Shaping a minibinder against an ABC transporter substrate-binding protein

Picture a tryptophan on a helix, with its broad ring offered to whatever lies alongside. Nearby runs a loop carrying an arginine, a tyrosine, a glycine and a leucine. That was our site, on an ABC transporter substrate-binding protein from Betaproteobacteria, and facing it was a minibinder of 63 residues. Every complex here was predicted, and every effect on binding was computed from those models rather than measured.

The target sequence was: HNIGQLIGKSAQADKLASKWQADMKQQPSSGKRYLFSYDGRIVSGKNTAADEIIRRAGGINAAAAIDGLKPMTREAWIAAKPDIIIIADHNTAMIGNVKTFAARPEIAGSPAAKNGKIYLWKANDIFRYGLDTPQVIQRLHGLAK

The binder began as: SRRINMTLVEFIKLLILVRLESEKPLTPDEVYDLLMSRFAARGIDSVEVTDENGKTVTSDVPR

Here is the predicted structure of the unmutated complex.
């Protein structure tokens, strides 16, 4: 009985994992530059889960010059020219609020600040893979429109 | 403590199995935390995940 139920759940899990993989499909390129930040200072560069999620969303990682999770200098923030900035929402004390962050000298001139595309999202949606990652990718792609 | 390696599809399948084993619906966060707790109980405190092309796609969350 339990063995039969376990085998059935394994087969169901295989089918659902295949669907998840299909739903992770690459979205059309938008040319938009996304920057994911843990706290408004530390950013997700290349070789991170966020980097792949941005790519699958059809975006360009504005922090791709950085390898891993590392801080960026003020000059690097300016050079990144992000169209969309997403900051983890569980430690907003580091930035105050989105309006204050957008007013920082290194942020205010960015397209993201000018177009009001600076967002607070749950860290678990943007810094790791999970069952809802395909939906996150669609949501990210939608921000480019 | 040790790190284990698996494919992204294997990792997602484990998350699905955790959810299917539950008698009640679990949120994606609850599923993830339960899987990580089961790894921790076996001395595993990090998981290295690779995609179908062999590229490492880390799934750690910064602290």
């Amino acid at each position: 009985h339990n063995i039969g139920q376990l085998i059935g759940k394994s087969a169901q899990a295989d089918k659902l994992a295949s669907k998840w993989q299909a739903d992770m499909k690459q979205q059309p390129s938008s040319g938009k530059r996304y920057l994911f930040s843990y706290d408004g200072r530390i950013v997700s560069g290349k070789n991170t889960a966020a980097d792949e999620i941005i790519r699958r969303a059809g975006g360009i990682n504005a922090a791709a010059a950085i390898d891993g999770l590392k801080p960026m200098t003020r000059e690097a923030w300016i050079a990144a020219k992000p169209d969309i900035i997403i900051i983890a929402d569980h430690n907003t004390a580091m930035i105050g609020n989105v309006k204050t962050f957008a007013a920082r000298p290194e942020i205010a001139g960015s397209p993201a600040a000018k177009n009001g595309k600076i967002y607070l999202w749950k860290a678990n949606d943007i810094f790791r893979y999970g069952l809802d990652t395909p939906q996150v990718i669609q949501r990210l792609h939608g921000l480019a429109k | 403590s040790r790190r284990i390696n698996m494919t992204l599809v294997e990792f997602i399948k484990l998350l699905i199995l955790v959810r299917l084993e539950s008698e009640k619906p679990l949120t994606p966060d609850e599923v993830y935390d339960l899987l990580m707790s089961r790894f921790a109980a076996r001395g595993i405190d990090s998981v290295e995940v690779t995609d179908e092309n062999g590229k490492t796609v880390t799934s750690d969350v910064p602290r």

Let's get our bearings. The binder's first helix lay along the target, with L8 and I12 against that tryptophan, W20. Farther along, binder K13 formed a salt bridge with target D14, while binder I16, L17 and L20 gathered around target A13. Binder L15 faced the target loop, at G130 and L131. The second helix brought D29 and Y32 to target R128, and the third strand laid V57 against target Y129.

We began at the binder's tail with R63->Q, which left predicted binding about the same. The arginine had made a backbone hydrogen bond to target Y38, whereas the glutamine only grazed that residue. Elsewhere, binder K55 came to rest against target N47. The tail's hydrogen bond appeared dispensable, and the starting sequence remained the best design so far.

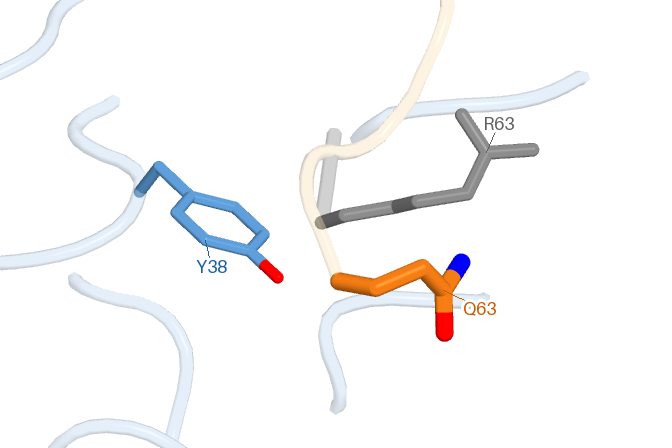
Binder R63->Q beside target Y38, with the old side chain in gray, the new one in orange and the target in blue. In every panel, a dashed line is a polar contact in that particular model; only those that persist from model to model count as bonds in the text.

The next variant paired L14->A in the first helix with S59->F in the third strand, and it was predicted to bind better. Position 14 had no lasting contact with the target before or after. The serine had leaned on target R128, yet the phenylalanine found no steady partner. The gains came elsewhere: binder F11 met target Y129, binder I12 met target A17, and binder D51 formed a salt bridge with target R56. Meanwhile I12 left target G130, and binder P62 let go of target Y38. Perhaps the binder had settled a little differently, but neither change could be credited alone. Both were carried forward in the new best design so far.

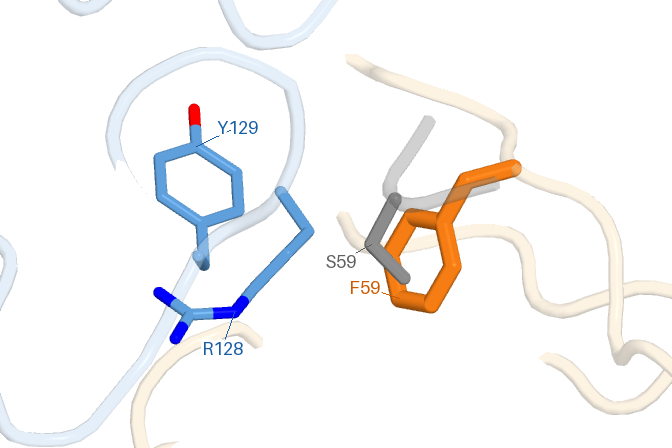
Binder S59->F, shown with target R128 and Y129.

Then came I12->L in the first helix with E52->D in a binder loop, a variant that scored far below the best design so far. Isoleucine had touched target A17 and W20, and leucine kept only W20. Binder E52 had made a hydrogen bond to target Q21 and a salt bridge to target R56, but aspartate hardly reached either. Notice how conservative these changes looked on paper: one moved a branch, and the other shortened a side chain by one carbon. Lost reach, altered shape or both could have caused the drop, and neither change was kept.

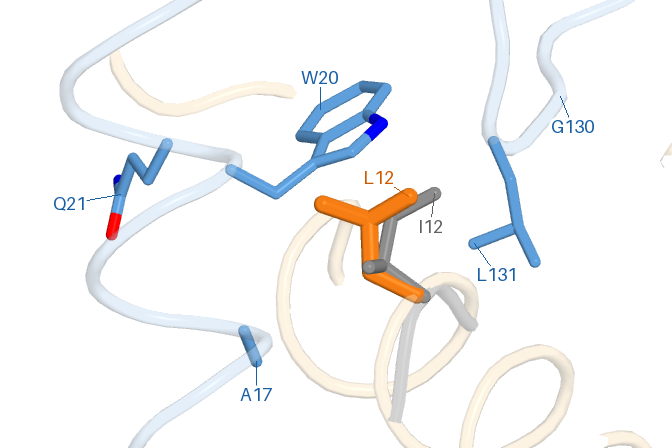
Binder I12->L among target A17, W20, Q21, G130 and L131.

Putting two arginines into the first helix, K13->R and L17->R, was expected to reduce affinity. At position 13, arginine did much of what lysine had done, hydrogen bonding to target S10 and pairing with target D14. At position 17, leucine had covered target K9 and A13, and arginine held on to nothing. Binder L20 and F59 gained some packing, evidently too little to compensate. My suspicion fell on position 17, where a hydrophobic contact had given way to a positive charge near a target lysine, though this pair alone could not settle it.

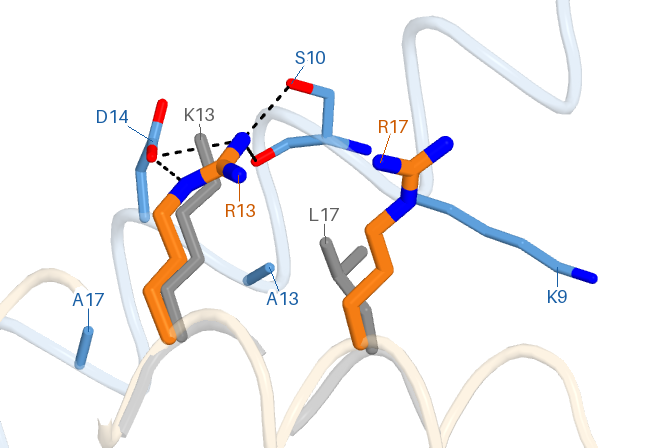
Binder K13->R and L17->R opposite target K9, S10, A13, D14 and A17.

With R42->E, in the second helix, the variant scored level with the best design so far. Neither side chain engaged the target, and the only contact lost was between binder I12 and target A17. Even a charge reversal seemed to matter little away from the interface. Like every change that merely tied, it was left behind.

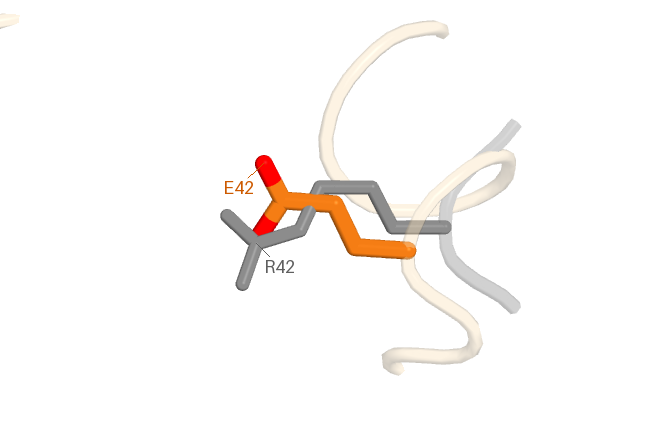
Binder R42->E, with no target residue near enough to be drawn.

Next, L17->I in the first helix and P28->G in the second together made no real difference to predicted affinity. Isoleucine stayed against target A13 but gave up K9. Glycine lost the proline's contact with target D132 and only brushed R128. Around them, binder I12 shifted from target A17 to G130, and binder F11 and V31 lost their contacts with the target loop. The model thus tolerated another hydrophobic residue at 17, and the proline did not look essential.

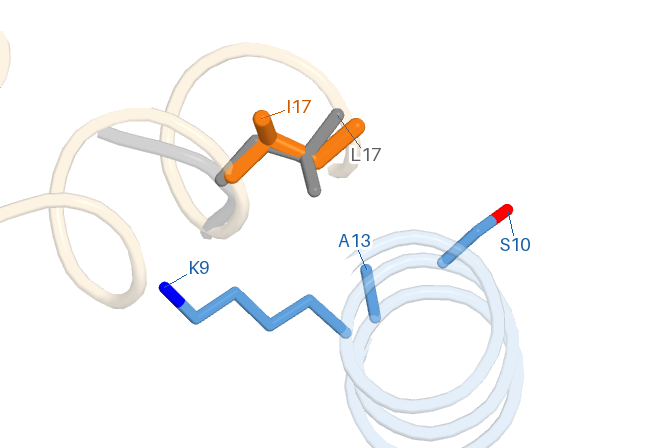
Binder L17->I near target K9, S10 and A13.

The change E21->R, also in the first helix, was predicted to bind about equally well. Glutamate had only skimmed target H1 and K9, and arginine likewise skimmed K9. Binder I12 picked up target L131, and binder F59 picked up target A49 and R128, to no clear benefit. Position 21 probably sat too far out on the rim for its charge to count.

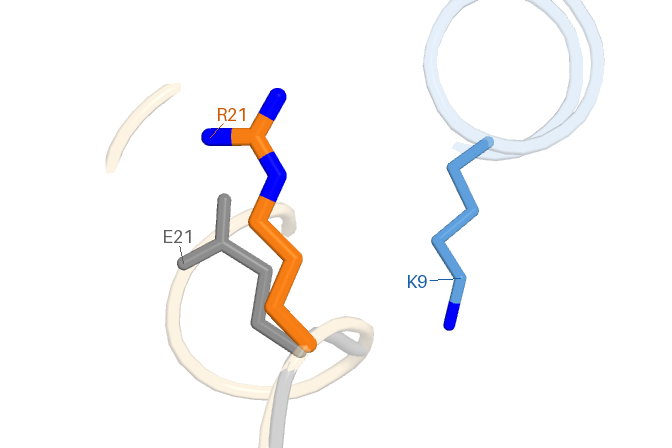
Binder E21->R alongside target K9.

Just before it on the helix, R19->L and L20->N gave a variant predicted to bind worse. Binder R19 had rested on target L131, which the shorter leucine scarcely reached. Binder L20 had nestled against target K9, Q12 and A13, with a backbone hydrogen bond to K9, and asparagine kept only a faint touch on K9 and A13. The hydrogen bond from binder K13 to target S10 went too, as did a salt bridge from binder K55 to target D51. This end of the helix seemed to have loosened, although the blame could not be divided between the changes.

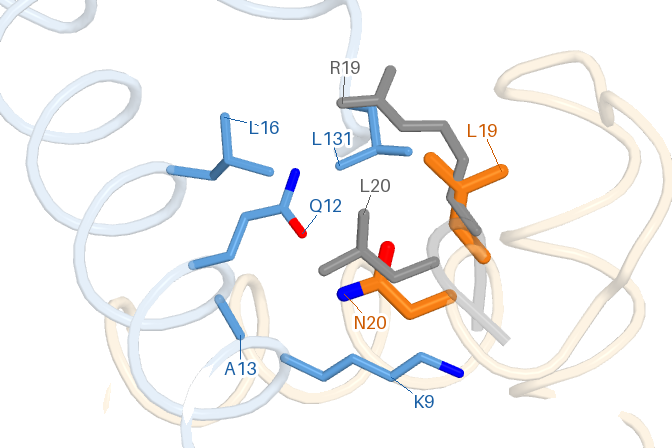
Binder R19->L and L20->N with target K9, Q12, A13, L16 and L131.

Over on the second strand, D51->Y scored below the best design so far. The aspartate had mixed surroundings, with a salt bridge to target R56 but the like charge of target E52 close by. Tyrosine lay against target E52 and Y129, and made hydrogen bonds to Y129 and the backbone of A49. However, the salt bridge was gone, binder F11 and V57 both lost target Y129, and binder I12 lost target A17. One reading was that the large ring made its own contacts at its neighbours' expense.

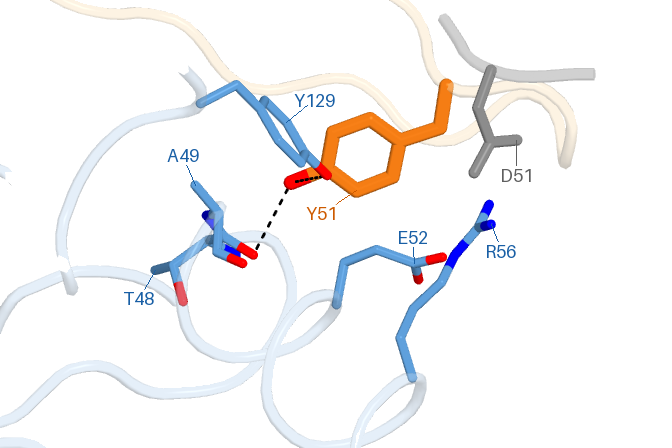
Binder D51->Y amid target T48, A49, E52, R56 and Y129.

At the same position, D51->N was expected to leave affinity unchanged. Asparagine also gave up the salt bridge, but it replaced the repulsion from target E52 with a hydrogen bond, while binder F59 settled against target A49, R128 and Y129. That looked like an even trade. It also suggested that the tyrosine's trouble had come more from bulk than from the missing charge. Aspartate stayed.

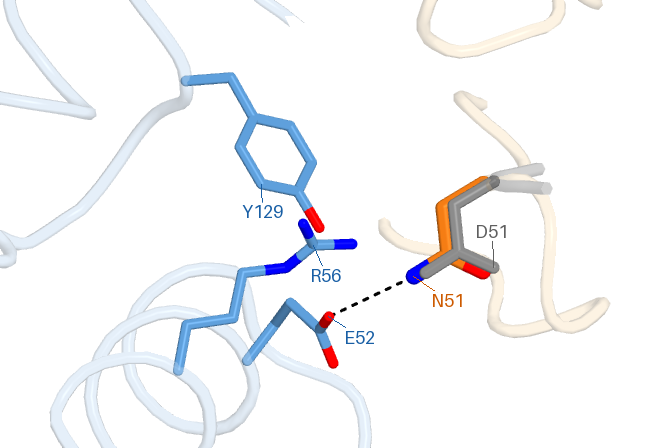
Binder D51->N with target E52, R56 and Y129.

Enlarging a ring in the second helix, Y32->W, scored on a par with the best design so far. Both rings lay against target R128, as aromatic faces often do against arginine. Binder F59 again gained packing, while binder F11, L15 and P28 lost target Y129, G130 and D132, respectively. Either ring apparently served, and the larger one offered no net advantage.

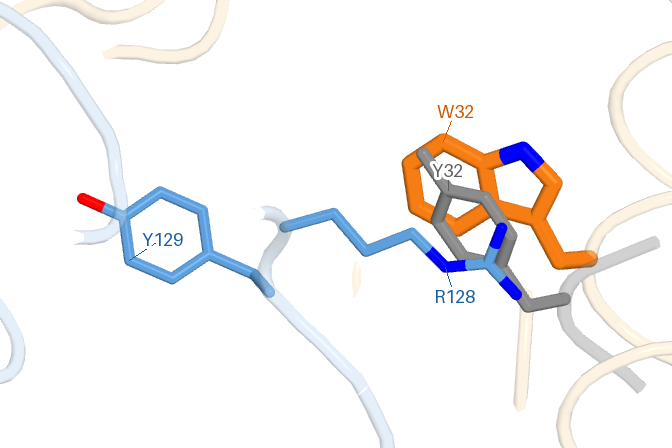
Binder Y32->W next to target R128 and Y129.

Back in the first helix, L15->Y with L20->R was predicted to bind far worse. Tyrosine touched the same target residues as the leucine before it, G130 and L131. Arginine hydrogen bonded to target Q12 but abandoned K9 and A13. Binder I12 and I16 gained contacts on the target loop, yet binder P28 and V31 lost theirs, and binder K13 again lost its hydrogen bond to target S10. Two larger side chains may have nudged the helix out of place, but the contacts did not reveal which mattered more.

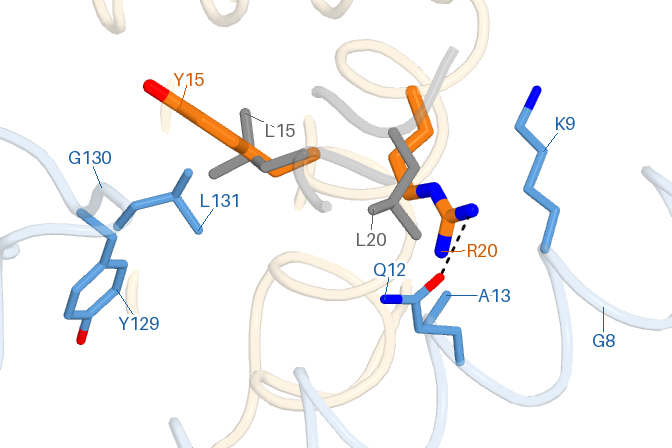
Binder L15->Y and L20->R with target K9, Q12, A13, Y129, G130 and L131.

The single change L15->Q was expected to enhance affinity. Leucine had offered only nonpolar contact to target G130 and L131. Glutamine kept the contact with L131 and added a hydrogen bond to the backbone of target Y129. Loops often leave backbone groups free, and a slender side chain with an amide tip can reach one while its stem still packs. Binder I12 lost target A17, and binder F59 settled onto target A49, R128 and Y129. Since that same F59 packing had appeared in variants that only tied, the hydrogen bond was the likelier explanation. Q15 joined A14 and F59 in the best design so far.

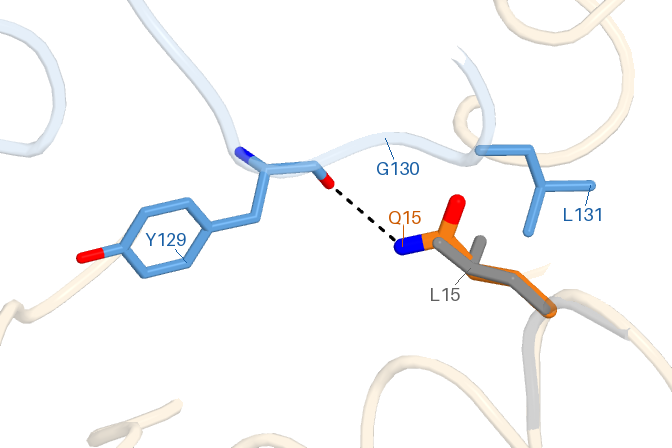
Binder L15->Q beside target Y129, G130 and L131.

On that background, D29->N in the second helix scored about the same. Aspartate had formed salt bridges with target K122 and R128 and a hydrogen bond with N124, while sitting near the negative target D132. Asparagine still touched N124 and hydrogen bonded to R128, and binder P28 slipped off target L131. Relief from repulsion may have offset the lost salt bridges, much as at binder position 51.

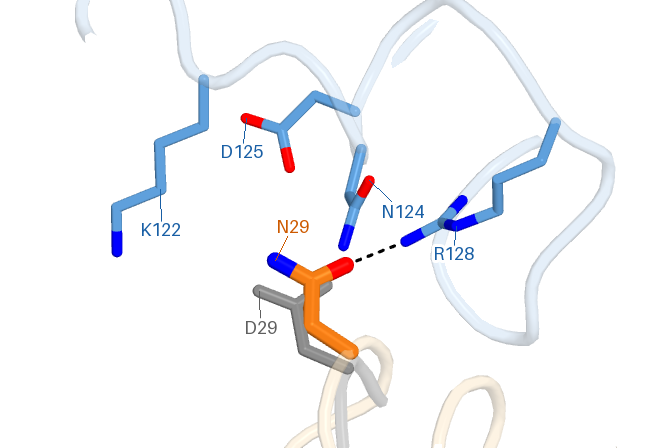
Binder D29->N among target K122, N124, D125 and R128.

Combining N53->E in a loop with T56->V in the third strand had little effect on predicted binding. Asparagine had hovered at the edge of target R55 and R56, and glutamate made a salt bridge to R55. Position 56 had no steady partner either way. An exposed ion pair competes with water, which may be why this one brought no clear return, and the changes were not kept.

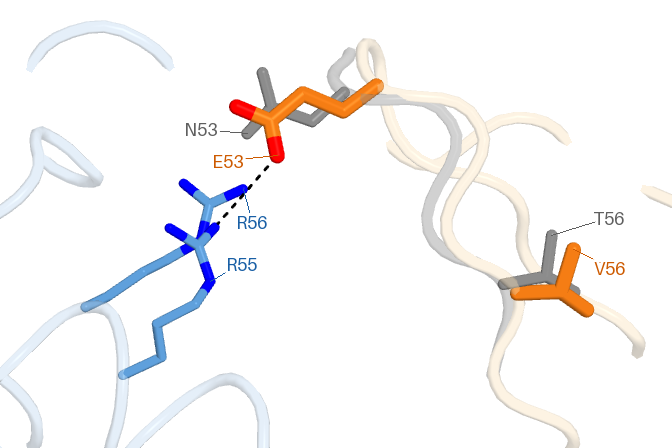
Binder N53->E and T56->V with target R55 and R56.

The variant with I12->W in the first helix and P28->N in the second was expected to reduce affinity sharply. Isoleucine had sat between target W20 and G130. Tryptophan touched target A17, W20 and M24 but no longer G130. Asparagine kept target L131 and lost D132, and binder V31 came away from L131. Because glycine had been tolerated at 28, albeit in another pair, I suspected that the big ring at 12 fitted poorly between helix and loop. Neither change was tested alone.

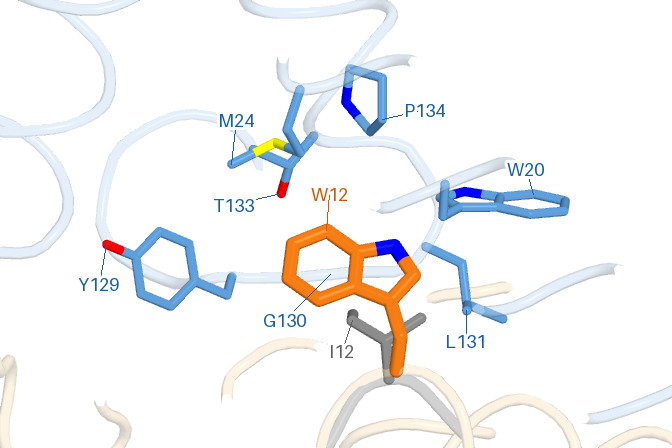
Binder I12->W surrounded by target W20, M24, Y129, G130 and L131.

Toward the end of the first helix, L20->E was predicted to bind much like the best design so far. Leucine's packing against target Q12 and A13 disappeared, and the glutamate residue made a backbone hydrogen bond to target K9. So position 20 did not strictly need to be hydrophobic, which cautioned against blaming the earlier asparagine and arginine variants simply on the loss of this leucine. L20 was retained.

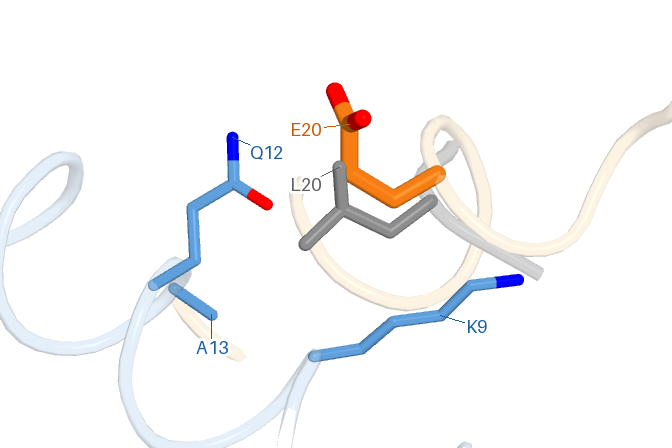
Binder L20->E facing target K9, Q12 and A13.

Taken by itself, K13->R scored even with the best design so far. Arginine preserved the salt bridge to target D14, the hydrogen bond to S10 and the contact with A13, and added a bond to the S10 backbone. Binder I12 also reached target Y129. Either positive residue seemed to suit this spot, which strengthened the case that L17->R had been the costly half of the earlier pair. Lysine stayed.

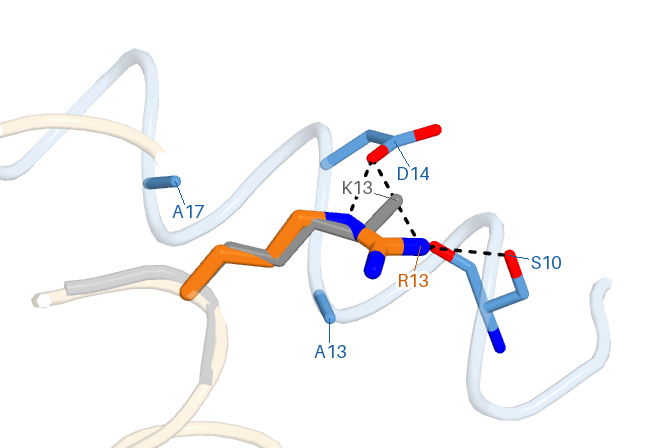
Binder K13->R with target S10, A13, D14 and A17.

The best design overall therefore carried L14->A, L15->Q and S59->F. It was predicted to bind far better than the start, and its interface was modelled with confidence.

Its sequence was: SRRINMTLVEFIKAQILVRLESEKPLTPDEVYDLLMSRFAARGIDSVEVTDENGKTVTFDVPR

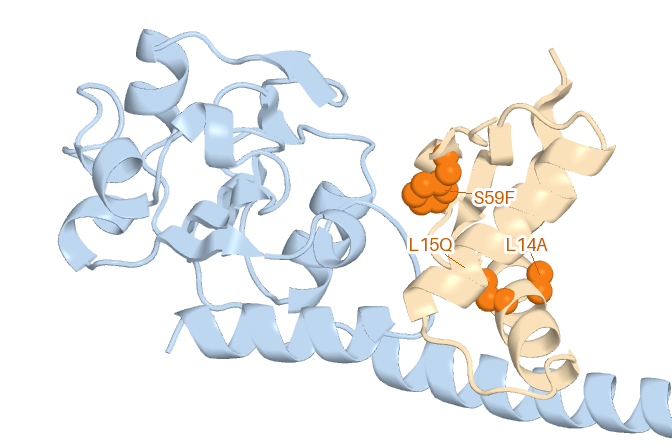
The whole final complex, with the target in pale blue, the binder in pale orange and the side chains from L14->A, L15->Q and S59->F as orange spheres.

So what did this target want from a binder? The predictions favored a first helix with moderately sized hydrophobic side chains: L8 and I12 against target W20, and I16 and L17 around target A13. They favored lysine or arginine at binder position 13, facing target S10 and D14. Most clearly, they favored glutamine over leucine at 15, where it reached the backbone of target Y129. Around that tyrosine sat binder F11, V49, V57 and F59, with F59 having helped as part of a pair with A14. An aromatic ring at binder position 32 covered target R128, and binder E52 reached target Q21 and R56. Positions 29 and 51, facing mixed charges, accepted either aspartate or asparagine.

The predictions argued against a bulky ring at binder position 51 and probably against arginine at 17. They also disfavored the paired changes that reshaped I12 while shortening E52, enlarged I12 while replacing P28, replaced R19 and L20 together, or put tyrosine at 15 with arginine at 20. Adjusting charges at the rim did little. What the models favored was a snug hydrophobic fit along the target's helix, with a well-placed hydrogen bond to its loop.